User: The target is an I78 family peptidase inhibitor from Rhizobium.

Target sequence: MQCRYCFDNAAKGPCNADAAQRLIGRPKPTDVEAMRITNSKTVRQIEPGQIVTHDFREDRVTIETDPASGRVVGARCG

Starting antibody Fv, with heavy (HC) and light (LC) chains each numbered sequentially: VH: EVQLVESGGGLVQPGGSLRLSCAASGFTFSTYGGHWVRQAPGKGLEWVASIIPRSGKTYYADSVKGRFTISADTSKNTAYLQMNSLRAEDTAVYYCARGLSTLFDFVYFDYWGQGTLVTVSS VL: DIQMTQSPSSLSASVGDRVTITCRASQSIGYALAWYQQKPGKAPKLLIYSAFVLQSGVPSRFSGSRSGTDFTLTISSLQPEDFATYYCQQSYSSPLTFGQGTKVEIK

A model of the two together, with the target as the first chain:
Amino acid sequence: MQCRYCFDNAAKGPCNADAAQRLIGRPKPTDVEAMRITNSKTVRQIEPGQIVTHDFREDRVTIETDPASGRVVGARCG
Amino acid sequence: EVQLVESGGGLVQPGGSLRLSCAASGFTFSTYGGHWVRQAPGKGLEWVASIIPRSGKTYYADSVKGRFTISADTSKNTAYLQMNSLRAEDTAVYYCARGLSTLFDFVYFDYWGQGTLVTVSS
Amino acid sequence: DIQMTQSPSSLSASVGDRVTITCRASQSIGYALAWYQQKPGKAPKLLIYSAFVLQSGVPSRFSGSRSGTDFTLTISSLQPEDFATYYCQQSYSSPLTFGQGTKVEIK
Repeated sequence: MQCRYCFDNAAKGPCNADAAQRLIGRPKPTDVEAMRITNSKTVRQIEPGQIVTHDFREDRVTIETDPASGRVVGARCG
Repeated sequence: EVQLVESGGGLVQPGGSLRLSCAASGFTFSTYGGHWVRQAPGKGLEWVASIIPRSGKTYYADSVKGRFTISADTSKNTAYLQMNSLRAEDTAVYYCARGLSTLFDFVYFDYWGQGTLVTVSS
Repeated sequence: DIQMTQSPSSLSASVGDRVTITCRASQSIGYALAWYQQKPGKAPKLLIYSAFVLQSGVPSRFSGSRSGTDFTLTISSLQPEDFATYYCQQSYSSPLTFGQGTKVEIK
């Protein structure tokens, strides 16, 4: 019983929390850049105060970017 | 323009109570968390309490837990620090501060009020 | 609790000097570190967040760096308005904790 679904065993997920931390202060990344950096399958890009779902997804990175500065002010797995 | 203005400081006897207020403009406490940081005369900075109004979660330093209560009135865009059972070591300038992020995972205080002095003395 | 040990506690320097201040975390905090400047009678001002990111409006002579749990604030060419007390703060976990402060004085 080695592998039931070997077709998606690449580097994606779970999101790397330390890598998400490193996004803070950088210019807003593209979704591809964010997924590569954090090992995430999906990205949620938000602005400060944007209402988001309270679900936790271990394969998602949530990125908060200040529109005035264009810089990431918050980033976390989930 | 983001601004925070503290009020309610003063002289109080040990065991007494005081309520500090922090009126905010240029942002809302319903979106951003509110924080209190204090500084005793000639000393360093000490985090006191935080509130995340969206979830209602509150956090306290061990030195004030059970004696201080942080709250917010979103209709007045004002945060409060109710201080009970005050001690001499609570003497400090109390600053209200805002966090850079609304996600609350990493708290960096990007805006501060001018501070209000609380003196606890016999 | 994460203790932040700041050094030196004070230093004397001249305008134009390169100044370095260090802050050590008692455990790994990644990049979750801020630097604040405080002048007498004033509130602290955020200089650097996430270990190396300059806050908007902060002069480029300020920089931050990290080596493991050791963090450094550098002022490349000290100016008259830079004489102040500097604090580091970890934002990795509650309780949030500050270093003891470093007072930068005129020589």

Model: Every structure and binding outcome here is predicted from a modeled interface, not measured.

User: The first candidate makes two edits, HC S55G and HC F106Q. S55 in CDR-H2 has no steady target contact, while F106 in CDR-H3 rests against target Q21 and I24. What happens?

Model: The pair gives a predicted gain and becomes the best design so far. HC G55 still makes no steady contact, and HC Q106 only grazes target Q21 and I24, so the contacts don't explain the gain.

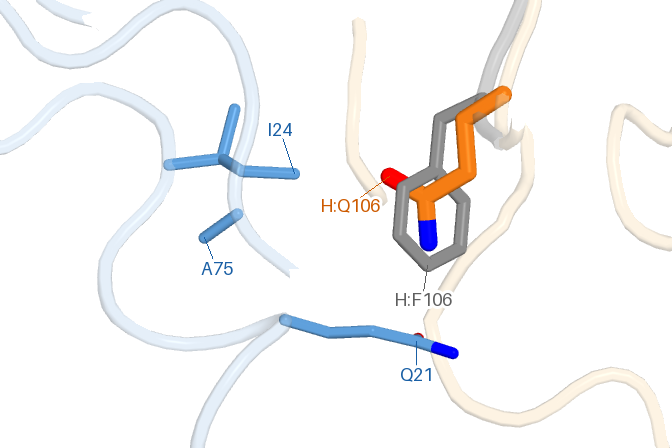
HC F106Q is shown near target Q21, I24 and A75, with the old side chain gray, the new one orange and target residues blue. Only one of the repeated predictions is pictured each time, with dashes for its possible hydrogen bonds; a bond that most other predictions lack is treated as absent in the text.

User: What about adding HC T58I, G99A and L103F with LC S50T? HC T58 and G99 lack steady contacts, HC L103 lies against target E64, G74 and R76, and LC S50 meets target I24.

Model: This candidate is predicted to bind much more tightly, and all four edits carry forward. HC F103 also reaches target I46 and A75, and LC T50 adds target Q21, while HC I58 and A99 make no steady contact. HC R54 gains a salt bridge with target E64, though HC T102 loses a hydrogen bond to target G49. The broad phenylalanine ring plausibly covers the target's strands better, but no edit can be credited alone.

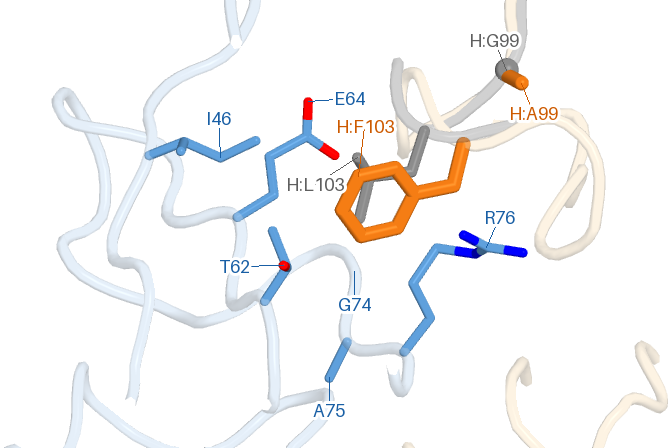
HC L103F and G99A appear with target I46, T62, E64, G74, A75 and R76.

User: HC S101 hydrogen bonds to target E64. How does HC S101R fare?

Model: It strongly underperforms in silico and is dropped. No reliable binding pose emerges. Although arginine complements glutamate's charge, it may be too long for a spot that suits a small hydroxyl.

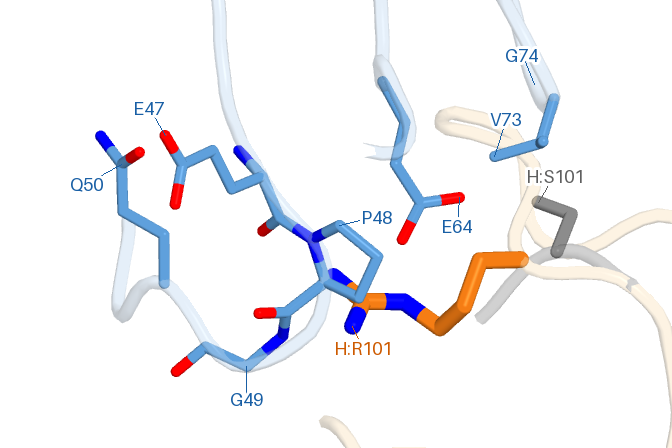
HC S101R is overlaid on the earlier design's pose, near target E64, V73 and G74.

User: LC A32, in CDR-L1, hydrogen bonds to target Q21 through its backbone. What does LC A32S do?

Model: It is predicted to strengthen binding and joins the best design so far. Serine hydrogen bonds to target Q21 with its side chain, probably giving that amide a good partner for little extra bulk.

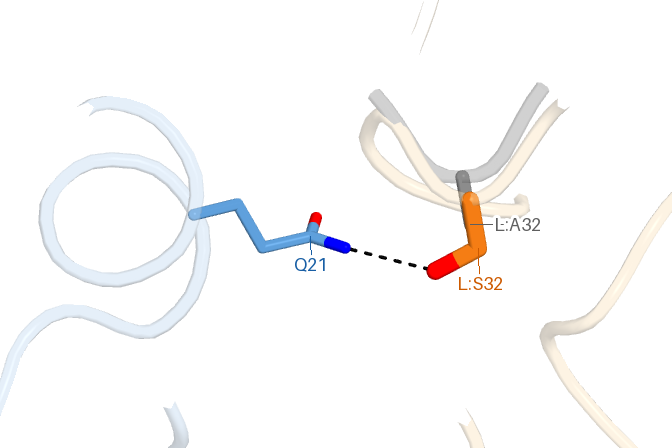
LC A32S is shown beside target Q21.

User: HC R54 pairs with target E64 and hydrogen bonds to the backbone of target Q50. What about HC R54W?

Model: A large predicted loss rules it out. The antibody adopts a different pose, with the tryptophan against target H54. Removing the positive charge that pairs with E64 likely undermines the earlier arrangement.

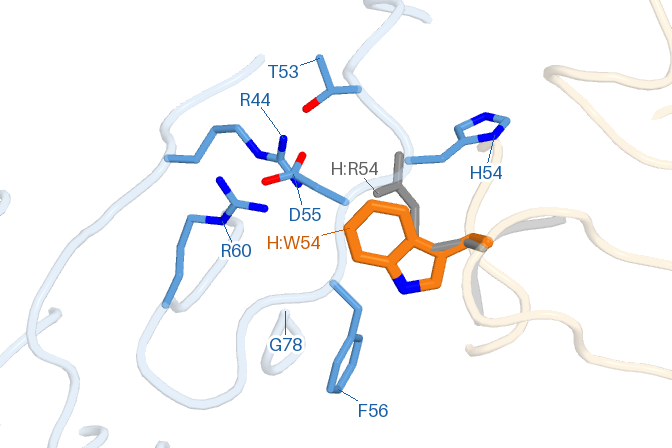
HC R54W appears near target T53, H54 and F56, with the old binder overlaid on the new pose.

User: Next come LC T50M and V53M in CDR-L2. T50 touches target Q21 and I24, and V53 touches target I24 and G25. What is the result?

Model: Together they are predicted to destabilize the complex severely, so neither stays. The pose is uncertain, but long, flexible methionines may fit this loop less well than compact, branched residues.

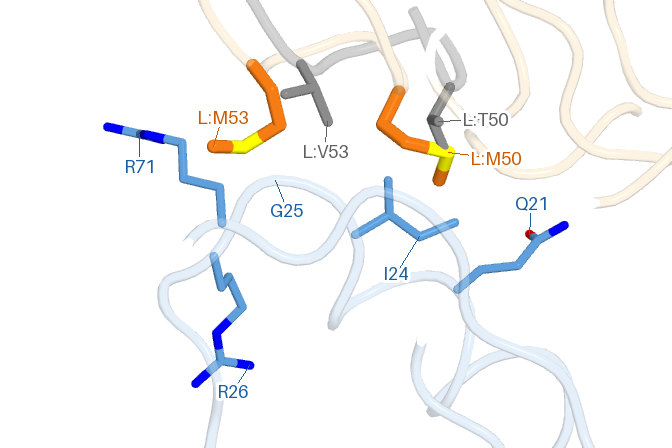
LC T50M and V53M are drawn with target Q21, I24 and G25.

User: Consider HC T102H and F103I with LC I29S and Y49M. HC T102 contacts target P48 and hydrogen bonds to target E64, while HC F103 spans target I46, T62, E64 and G74 through R76. LC I29 brushes target Q21, and LC Y49 leans on target I24. How do they do?

Model: The candidate is predicted to bind far more weakly and is set aside. It has no dependable pose. Losing both the threonine hydroxyl and the phenylalanine ring could matter, but the edits can't be separated.

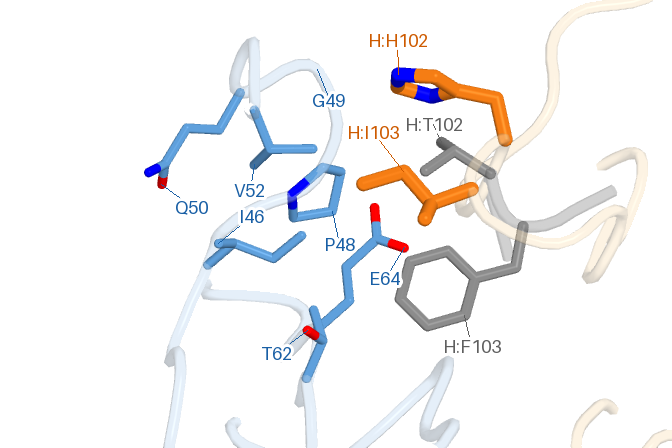
HC F103I and T102H are shown with target I46, P48, T62 and E64.

User: And HC T31S, L100V, S101Y and D105Q? T31 sits against target P48 and G49, L100 against target V73, S101 bonds to target E64, and D105 forms a salt bridge with target R76.

Model: The predicted loss is large, and none is kept. With the pose unresolved, a bulky residue at HC 101 and the missing charge at HC 105 are only suspects.

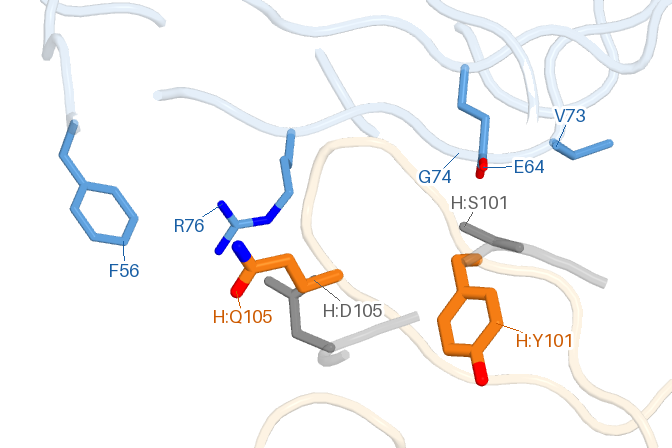
HC D105Q and S101Y are overlaid on the earlier design's pose, near target E64 and R76.

User: HC Q106 now hydrogen bonds to the backbone of target A75, and LC V53 covers target I24 and G25. What follows from HC Q106L with LC V53F?

Model: They are predicted to weaken binding sharply and are discarded. No convincing pose is found. Leucine's side chain cannot make that hydrogen bond, though the larger LC residue could also contribute.

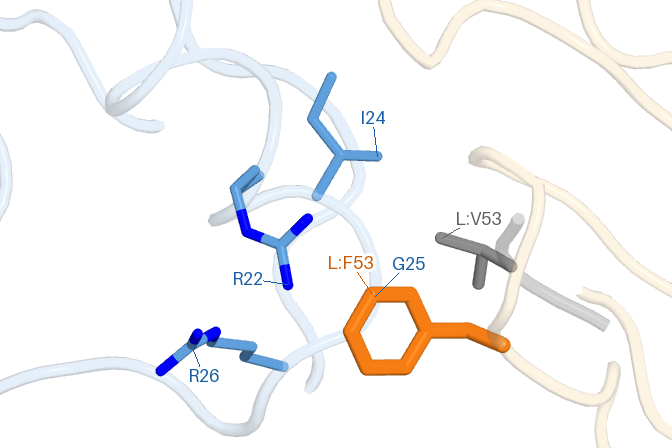
LC V53F appears with target R22, I24, G25 and R26.

User: HC T102 touches target P48 and bonds to target E64 through both backbone and side chain. What about HC T102V?

Model: It underperforms in silico by a wide margin, so threonine stays. Valine keeps the P48 contact and backbone bond but loses the side-chain bond to E64. HC R54 also loses its salt bridge, and HC F103 its contact with target T62. Since valine is nearly threonine's shape, the hydroxyl is probably what matters.

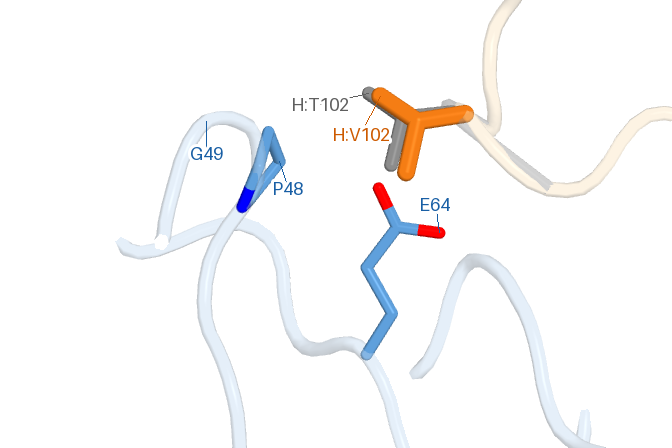
HC T102V is shown with target P48, G49 and E64.

User: How does HC D105S fare, given that D105 pairs with target R76?

Model: It brings a predicted loss and isn't retained. Serine scarcely reaches R76, while HC F103 loses target T62 and LC Y31 loses target R22. A short, neutral side chain apparently can't replace the salt bridge.

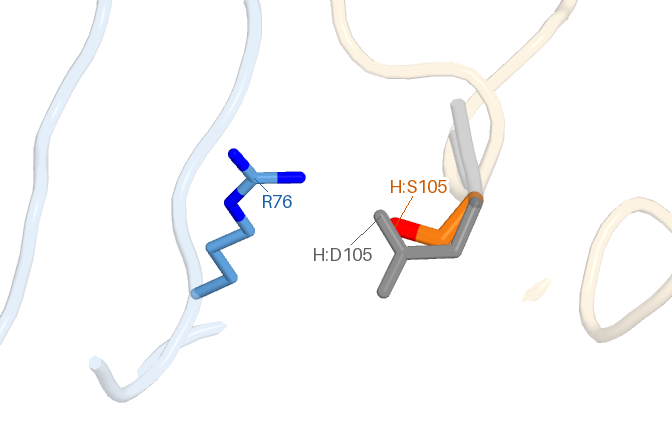
HC D105S is drawn beside target R76.

User: Take HC R54K, T102I and F103Y with LC V53P. HC R54 bonds to target Q50 and E64, T102 meets target P48 and E64, F103 covers the target's strands, and LC V53 contacts target I24 and G25. What is predicted?

Model: Much weaker binding is predicted, so the best design so far stands. The pose is unreliable. Isoleucine lacks the hydroxyl at HC 102, as valine does, which may be enough without blaming the other edits.

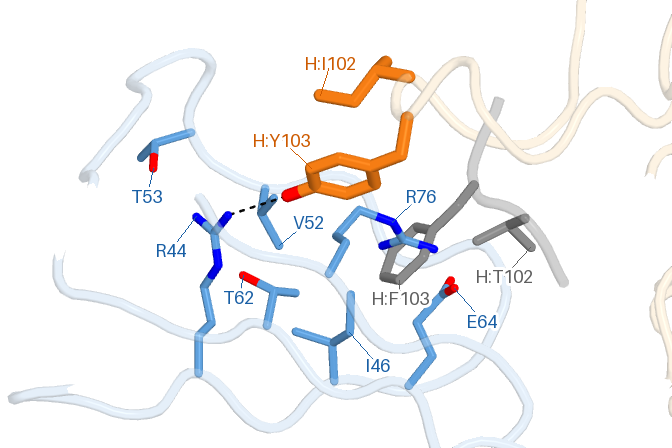
HC F103Y and T102I appear with target I46, T62, E64 and R76.

User: HC T31 rests on target P48 and G49, and HC L100 on target V73. What do HC T31D and L100G do?

Model: They are predicted to destabilize the complex greatly and go no further. The model can't place the antibody confidently. Glycine removes a hydrophobic side chain, and aspartate puts charge beside a proline, so either could hurt.

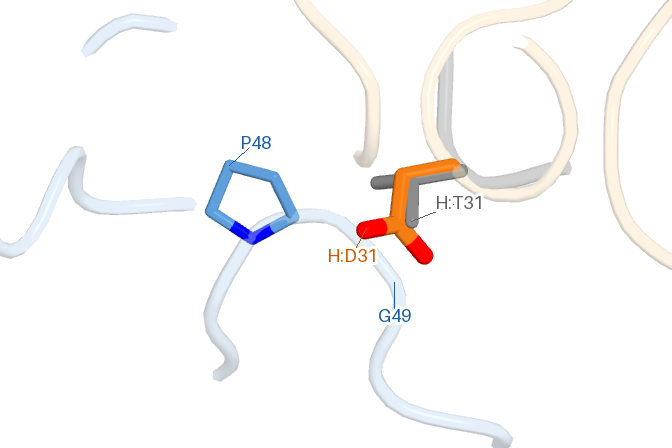
HC T31D is overlaid on the earlier design's pose, beside target P48 and G49.

User: What about HC T31Q with LC G30D? HC T31 meets target P48 and G49, while LC G30 skims target D18 and Q21.

Model: The pair is dropped after a large predicted loss. Neither new residue holds a steady contact, HC R54 loses its bond to target Q50, and LC Y31 disengages from target R22. Glutamine may fit the loop poorly, and aspartate may repel target D18.

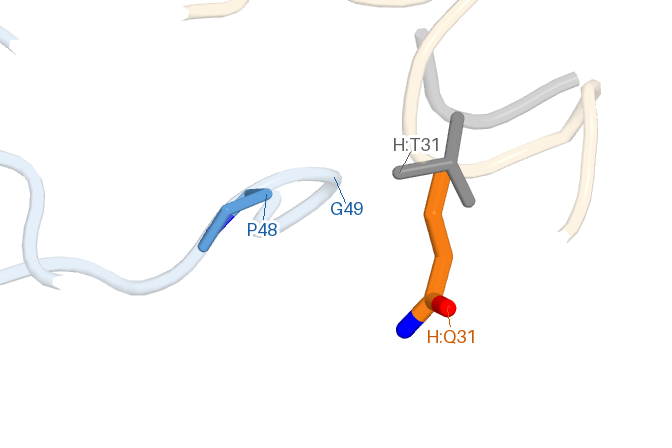
HC T31Q is shown near target P48 and G49.

User: Now take HC L100T, S101P and D105R with LC T50I. The old residues contact target V73, E64, R76, and Q21 with I24, respectively. How does it go?

Model: This candidate heavily underperforms in silico and is left behind. No trustworthy pose emerges. Proline removes a hydroxyl partner for target E64, and arginine would face the like-charged target R76, but neither effect is isolated.

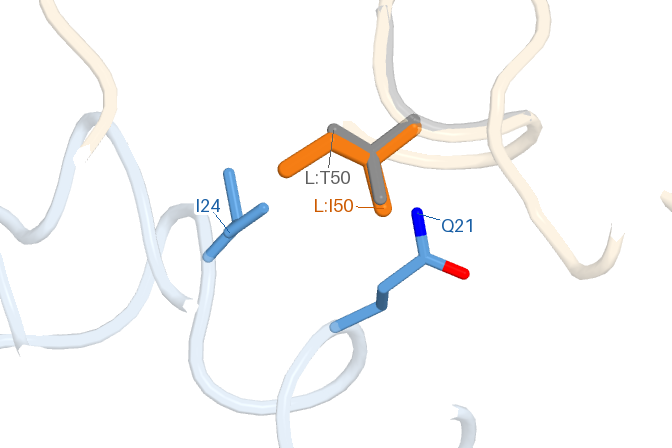
LC T50I is overlaid on the earlier design's pose, near target Q21 and I24.

User: HC F104 lies against target R76, and LC V53 against target I24 and G25. What about HC F104D with LC V53W?

Model: The pair is predicted to weaken binding, so neither is adopted. HC D104 forms a salt bridge with R76, and LC W53 bonds to I24's backbone and reaches target R26. However, LC R66 loses its salt bridge with target D18, LC F52 leaves target R22, and HC F103 leaves target T62. Those losses may outweigh the additions.

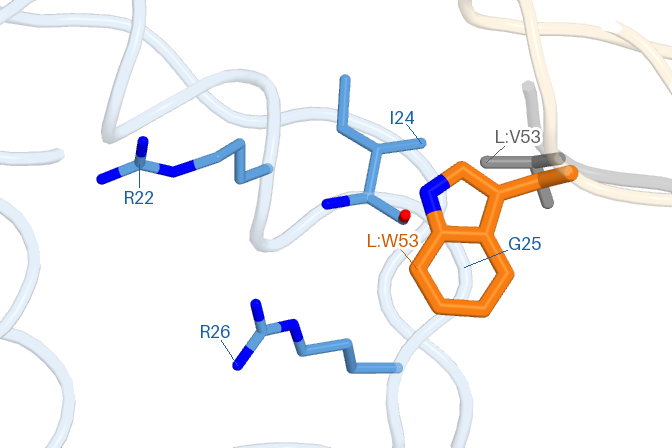
LC V53W appears with target R22, I24, G25 and R26.

User: And HC T102A, where threonine touches target P48 and hydrogen bonds to target E64?

Model: It is predicted to bind far more weakly and is not kept. Alanine makes only glancing contact with E64, and HC F103 loses target I46. Every tested replacement at HC 102 lacks a hydroxyl, consistent with that group anchoring the loop.

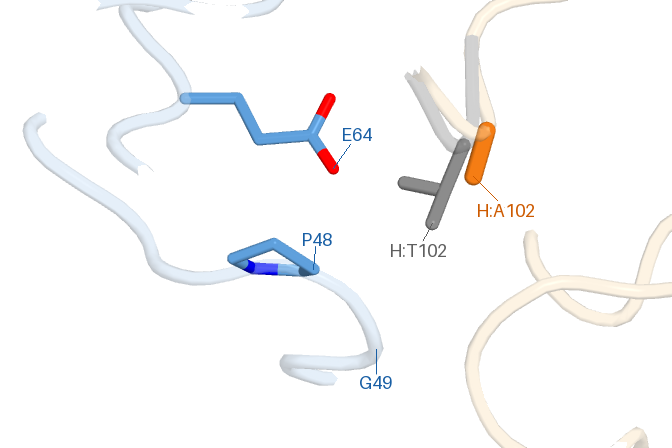
HC T102A is shown with target P48, G49 and E64.

User: Which design is best overall, and what does this target want?

Model: The best carries HC S55G, T58I, G99A, L103F and F106Q with LC A32S and S50T. It has a confidently modeled interface and is predicted to bind much more tightly than the start.

Final sequence: VH: EVQLVESGGGLVQPGGSLRLSCAASGFTFSTYGGHWVRQAPGKGLEWVASIIPRGGKIYYADSVKGRFTISADTSKNTAYLQMNSLRAEDTAVYYCARALSTFFDQVYFDYWGQGTLVTVSS VL: DIQMTQSPSSLSASVGDRVTITCRASQSIGYSLAWYQQKPGKAPKLLIYTAFVLQSGVPSRFSGSRSGTDFTLTISSLQPEDFATYYCQQSYSSPLTFGQGTKVEIK

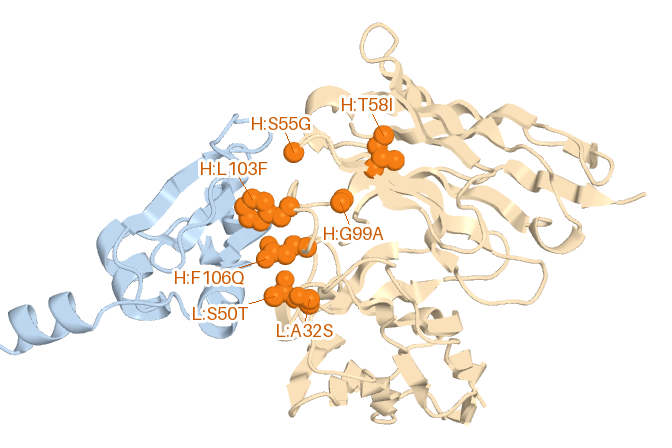
The whole final complex shows the target in pale blue, the binder in pale orange and side chains changed from the start as orange spheres.

The predictions favor surrounding target E64 with a positive arginine at HC 54 and small hydroxyl residues at HC 101 and 102. They also favor aspartate at HC 105 against target R76, and serine at LC 32 for target Q21.

Evidence from combined edits is less certain. It supports phenylalanine at HC 103 across the strands, leucine at HC 100 on target V73, threonine at HC 31 by target P48, and glutamine at HC 106 for target A75's backbone. Compact residues at LC 50 and 53 appear to suit target I24.

The predictions argue against bulk at HC 101, losing the hydroxyl at HC 102, neutralizing HC 54 or 105, and adding contacts at the expense of those with the target's helix at D18 and R22.